# Mutations in a minibinder against a Simkania AraC family regulator

The target was an AraC family transcriptional regulator from Simkania.

Target sequence: MNYSIASNVVVKKAFTLIGPQVRTQNIPGKADKDIPSLWGQVMGQNMLSQIEHPSSETIYALYSGYEGDYTLPYDCLIGKEVSHLDQIPEGMTAVIIPEQSYQVFKVQGPMPQAIFEMWQHIWENDTALKRTYTFDFEVYNSPTDVDIYISIS

Starting binder sequence: NEEEREKKRMAFFILLTIIYVFFYFAGESPNPEEQLEQFEQFFEFFSTEKIRKLFKDQGGEELLEEFISVAKKKIEELKEKIEKEEKQ

Backbone model:
């Protein structure tokens, strides 16, 4: 089965995500424990159901707060979009993502292989994409309806 | 080299996110045949030697085996459920 790679540049208006967040780094002993722990909270405590007025049930995995690129510390948030910043449930944070440009990659093909291969494509083209390392995120409408947004200048 | 090691660490952490997202959504399909296909694709991908070696090299082998075991059990449950429904 052939995968399709489809991407385009989008200017996305500012939006707000709410969810639990952890600061981590891609080194042994950090992200390999922090990210499972974050997901354990989301699933084990049904945390995302505590968000009272989500714009949708879409799940976002947000990578932000970069100290540089992917080799330095960053924040990971699992959450949902909200249209208004009213109450933040205990144990959660809100991140306001400003209006900016993204290269948007629509993931098509058998899952999870297609998602993984899309990330490999992004890594192989890191410099050519002119990544800014401000806000990158995955948009999960379902296990098979996934887009990846990569911030660019 | 260092760039290649950094890419492998990134790959490992993206794969962890993929696994957890998969299990977050795993119970939402109303169609057991569709769920079975999703779990079989998961099991096949994560059972490959390439992925097992990546997880082993990053210290995540036990975690990966746990996910594979859960997926395998779910595959057997779904096969039994589908077989029962076909006999009705």
């Amino acid at each position: 089965m052939n995968y399709s790679i489809a991407s385009n540049v989008v200017v996305k208006k500012a939006f707000t995500l709410i969810g639990p967040q952890v600061r981590t780094q891609n080194i042994p002993g950090k992200a390999d424990k922090d990210i499972p722990s974050l997901w354990g909270q989301v699933m084990g405590q049904n945390m995302l159901s505590q968000i009272e007025h989500p714009s949708s049930e879409t799940i976002y995995a947000l990578y932000s707060g970069y100290e540089g690129d992917y080799t330095l510390p960053y924040d990971c948030l699992i959450g949902k979009e909200v249209s208004h910043l009213d109450q933040i449930p205990e144990g959660m944070t809100a991140v306001i993502i400003p209006e900016q440009s993204y290269q948007v990659f629509k993931v098509q093909g058998p899952m999870p292989q297609a998602i993984f291969e899309m990330w490999q494509h992004i890594w192989e083209n890191d410099t050519a994409l002119k990544r800014t390392y401000t806000f990158d995120f995955e948009v999960y409408n379902s296990p098979t309806d996934v887009d990846i947004y990569i911030s660019i200048s | 080299n260092e760039e290649e090691r950094e890419k492998k660490r990134m790959a490992f952490f993206i794969l962890l996110t993929i696994i957890y997202v998969f299990f977050y959504f795993a119970g939402e399909s109303p169609n057991p045949e569709e769920q079975l296909e999703q779990f079989e694709q998961f099991f096949e991908f994560f059972s490959t030697e390439k992925i097992r070696k990546l997880f082993k090299d990053q210290g995540g082998e036990e975690l990966l085996e746990e996910f594979i075991s859960v997926a395998k059990k779910k595959i057997e449950e779904l096969k039994e459920k589908i077989e029962k429904e076909e006999k009705q």

All structures and binding outcomes here were computed, and none was tested by experiment.

1. The first mutant carried V21A, in binder helix 1, where Val21 lay against the target's Trp39 and Tyr140. Computed binding went up, and this mutant replaced the starting design as the reference, the basis for further mutation and comparison. Ala21 still touched Trp39, and binder Phe42 picked up target Pro112. The smaller side chain probably let the helix settle more comfortably against the aromatic rings.

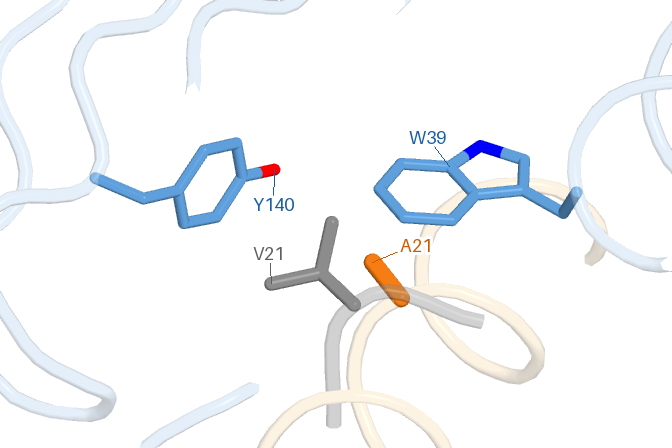
V21A, with the old side chain in gray, the new one in orange, and target Trp39 and Tyr140 in blue. These views use one predicted model apiece and draw its polar contacts as dashes; the text counts only contacts that most of the models share.

2. M10R replaced a helix 1 methionine that touched target Asn26, Tyr70 and Trp123. The mutant ranked far higher and became the reference. Arg10 kept Tyr70 and Trp123 but left Asn26. Arginine can lie along aromatic rings while keeping its charged tip exposed, which may have suited this spot, although the contacts alone did not explain so large a gain.

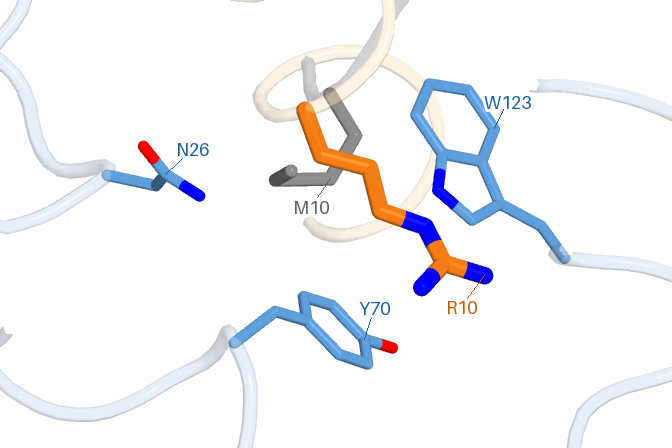
M10R beside target Asn26, Tyr70 and Trp123.

3. In helix 2, F45Q changed a phenylalanine that rested on target Gln113 and Phe116. It was computed to be strongly unfavorable and was dropped. The binder could no longer be placed reliably, so there were no new contacts to read. A polar amide was presumably a poor substitute for a ring against Phe116.

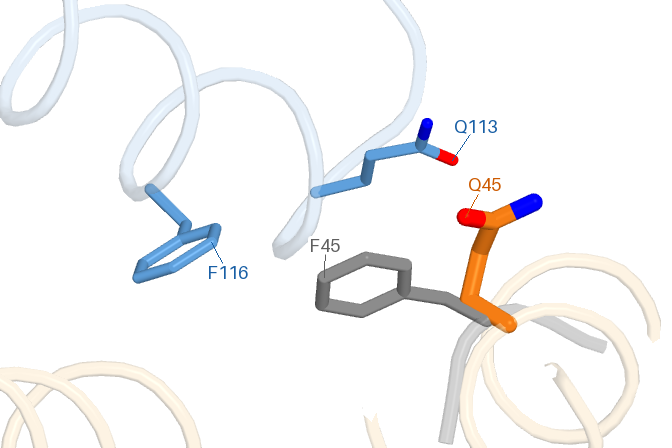
F45Q laid onto the earlier design's pose, with target Gln113 and Phe116.

4. L15W and Q38W came together. Binder Leu15, in helix 1, contacted target Phe116, while Gln38, in helix 2, only grazed target Met111, Pro143 and Thr144. The pair came out far behind in the prediction and was discarded. No dependable binding mode emerged. Either tryptophan may have been too bulky, but their effects could not be separated.

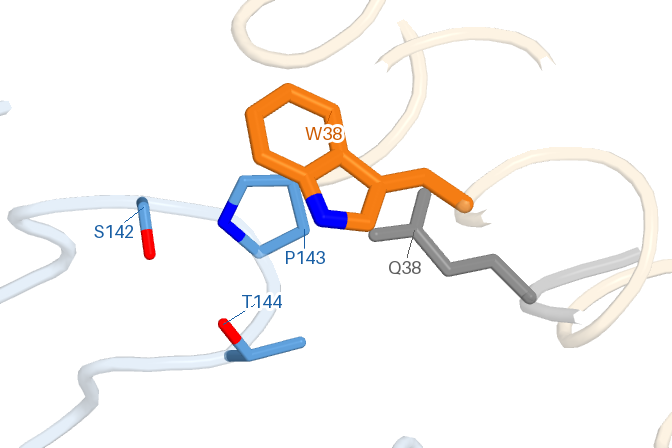
Q38W near target Ser142, Pro143 and Thr144.

5. The next mutant combined E6Q and Y20V in helix 1. Glu6 brushed target Tyr70 and Thr71, and Tyr20 leaned on target Pro36 and Trp39. Computed binding fell sharply, and neither mutation was kept. The binder's position became uncertain. Valine's shorter reach toward Pro36 and Trp39 was a plausible cause, though the lost charge at position 6 could have contributed.

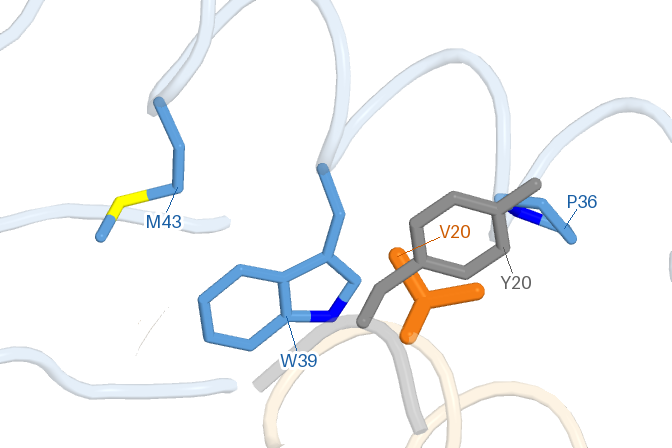
Y20V with target Pro36, Trp39 and Met43.

6. A21L changed the helix 1 alanine, which in the reference sat against target Trp39 and Tyr140. This mutant was expected to be a much weaker binder, so Ala21 stayed. It gave no trustworthy model of the complex. With alanine ahead of both valine and leucine, the simplest reading was that these rings left room for only a small side chain.

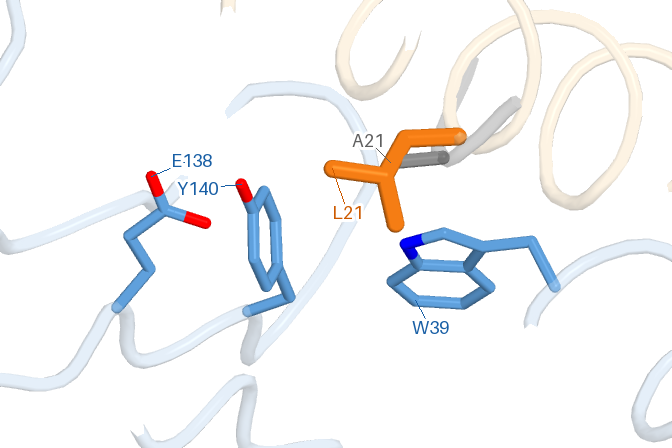
A21L with target Trp39, Glu138 and Tyr140.

7. L15I exchanged the helix 1 leucine on target Phe116 for its isomer. It ranked far lower and was set aside. Ile15 still met Phe116, as binder Ile51 now did, but binder Ile14 lost that contact and Gln41 lost its hydrogen bond to the target's Met111 backbone. Binder Phe45 also displaced Phe46 as a partner of target Pro112. Branching nearer the backbone may have disturbed the surrounding packing.

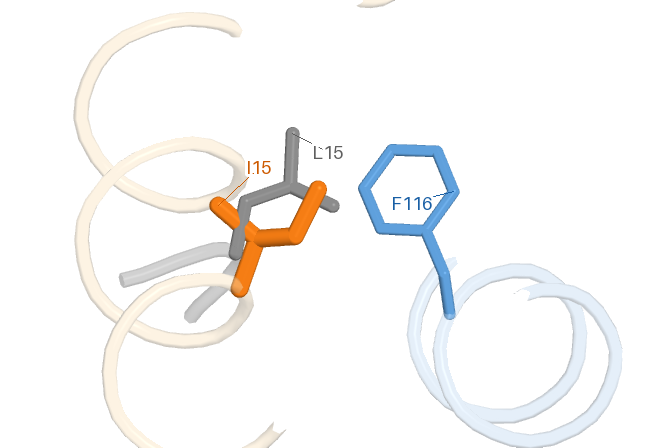
L15I next to target Phe116.

8. E77I lay in helix 4, where Glu77 had no consistent contact with the target. The mutation was computed to be favorable and joined the reference. Ile77 made no lasting contact either. Elsewhere, binder Arg10 gained a hydrogen bond to target Tyr133, and binder Phe46 left target Pro112. Any effect was presumably indirect, and the contacts did not reveal its origin.

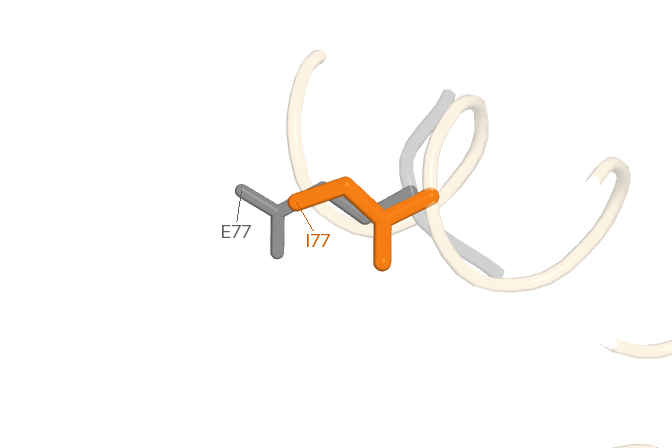
E77I, with no target residue close enough to be drawn.

9. T17H and I18L were made together in helix 1. Thr17 touched target Trp39, and Ile18 lay on target Pro112, Ile115 and Phe116. The mutant came out ahead in the prediction, and both mutations were carried forward. His17 stayed against Trp39 and formed hydrogen bonds to it and to target Glu138, while Leu18 kept the isoleucine's partners. Binder Tyr20 and Tyr24 both reached target Met43. The new hydrogen bonds offered an attractive explanation, but neither mutation was tried alone.

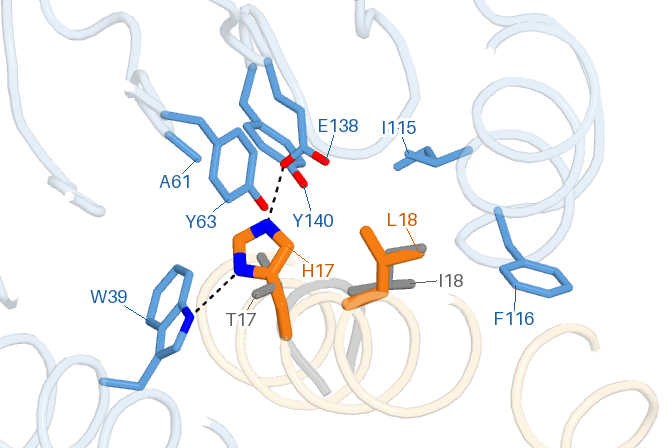
T17H and I18L among target Trp39, Ala61, Tyr63, Ile115, Phe116, Glu138 and Tyr140.

10. F22L replaced a helix 1 ring that rested on target Pro112. Computed binding went down, and Phe22 was retained. Leu22 touched both Met111 and Pro112 of the target, but binder Arg10 lost a salt bridge to target Asp126 that was present in the reference. A flat aromatic face may have fitted the proline better, and new hydrogen bonds elsewhere apparently did not compensate.

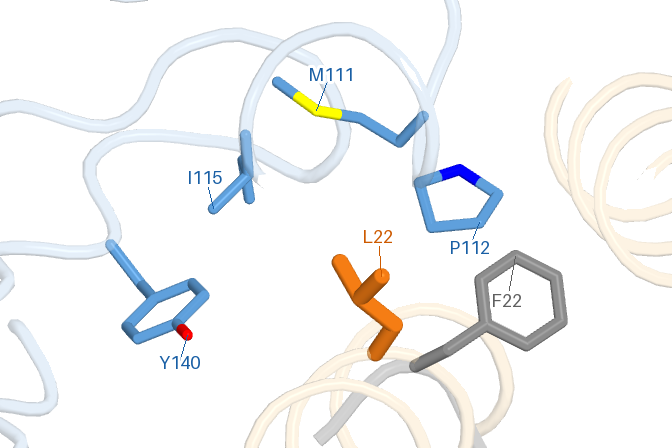
F22L with target Met111, Pro112, Ile115 and Tyr140.

11. F13N altered a helix 1 phenylalanine spread across target Asn26, Ile27, Ala31 and Asp32. The prediction was essentially unchanged, and the reference stood. Asn13 touched Ala31 and formed a hydrogen bond to Asn26. On this partly polar patch, the bond may have made up for the lost packing.

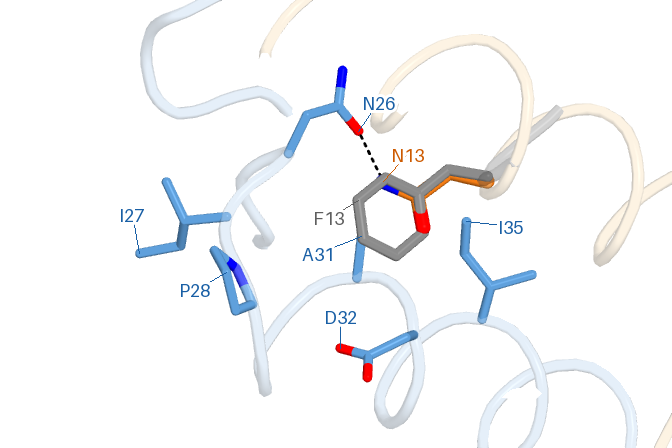
F13N with target Asn26, Ile27, Pro28, Ala31, Asp32 and Ile35.

12. I14R put a charge into helix 1 where Ile14 met target Phe116, Trp119 and Trp123. The mutant ranked about level with the reference and was not adopted. Arg14 kept those aromatic partners, added packing and a hydrogen bond with target Tyr63, and formed a salt bridge with target Glu138. The cost of stripping water from the charge may have cancelled those gains.

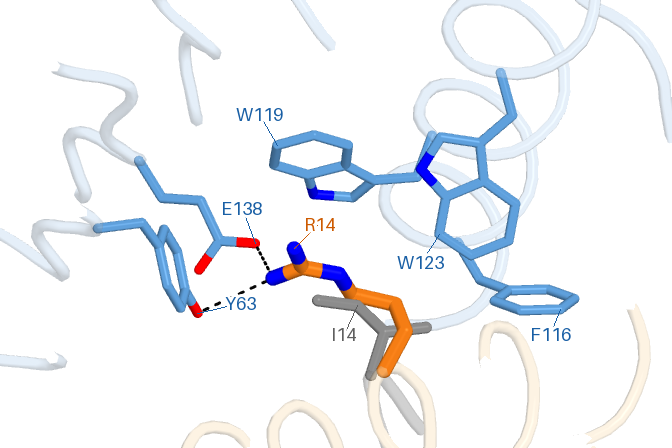
I14R among target Tyr63, Phe116, Trp119, Trp123 and Glu138.

13. F42Y added a hydroxyl to a helix 2 ring that sat on target Pro112. The result was expected to be a weaker binder, so Phe42 remained. Tyr42 only skimmed target Met111 and Pro112, and the salt bridge from binder Arg10 to target Asp126 disappeared. The hydroxyl was probably hard to accommodate on this nonpolar surface.

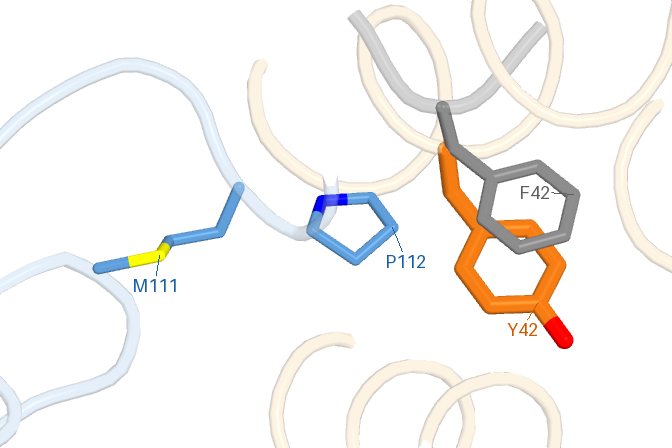
F42Y beside target Met111 and Pro112.

14. H17F replaced the helix 1 histidine that was hydrogen-bonded to target Trp39 and Glu138. Computed binding dropped steeply, and the histidine was kept. Phe17 nestled among target Ile35, Trp39, Ala61, Tyr63 and Ile78 but made neither hydrogen bond, and binder Arg10 lost its links to target Asp126 and Tyr133. This suggested that satisfying the site's polar groups mattered more than filling it with hydrophobic bulk.

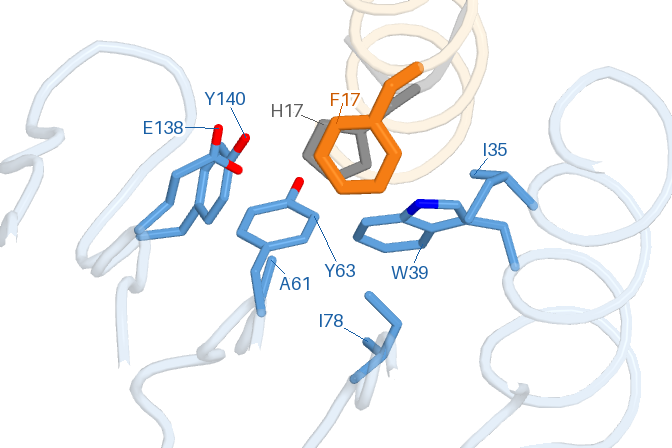
H17F among target Ile35, Trp39, Ala61, Tyr63, Ile78, Glu138 and Tyr140.

15. F45H changed the helix 2 phenylalanine lying on target Gln113 and Phe116. The mutant came out far behind in the prediction and was not kept. His45 had no persistent target contact, the binder shifted, and its Gln41 lost the hydrogen bond to the target's Met111 backbone. Together with F45Q, this pointed to a need for a large hydrophobic side chain that a smaller, polar ring could not meet.

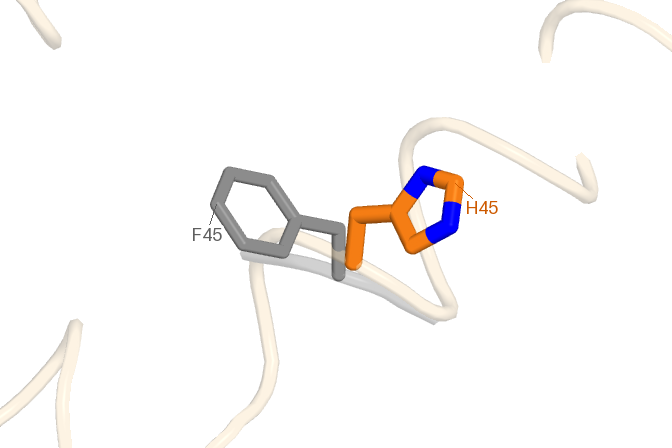
F45H, with the old binder laid onto the new pose and no target residue close enough to be drawn.

The best design overall was mutant 9, carrying M10R, T17H, I18L, V21A and E77I. It ranked far higher than the start, and its interface was predicted with confidence.

Final binder sequence: NEEEREKKRRAFFILLHLIYAFFYFAGESPNPEEQLEQFEQFFEFFSTEKIRKLFKDQGGEELLEEFISVAKKKIEILKEKIEKEEKQ

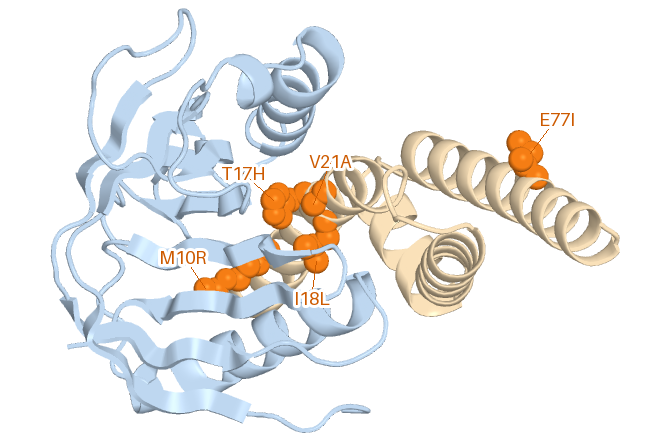
The final complex, with the target in pale blue, the binder in pale orange, and side chains that differ from the start as orange spheres.

The predictions favored a largely hydrophobic interface carried by binder helix 1 and supported by helix 2. Binder Ile14, Leu15, Leu18 and Phe45 gathered around target Phe116, with leucine preferred to isoleucine at 15 and phenylalanine to polar residues at 45. Against target Pro112, phenylalanine was preferred at binder positions 22 and 42. Around target Trp39, the favored arrangement was a small Ala21 and a hydrogen-bonding His17 that also reached target Glu138, flanked by binder Tyr20 and Tyr24. At binder position 10, arginine was favored, lying on target Tyr70 and Trp123 and, in the final model, bonding to Asp126 and Tyr133.

Binder positions 13 and 14 tolerated polar residues that found partners, though without predicted gain. The predictions argued against added bulk at 21, branching near the backbone at 15, a purely nonpolar ring at 17, loss of the ring at 22, and added polarity at 42 or 45.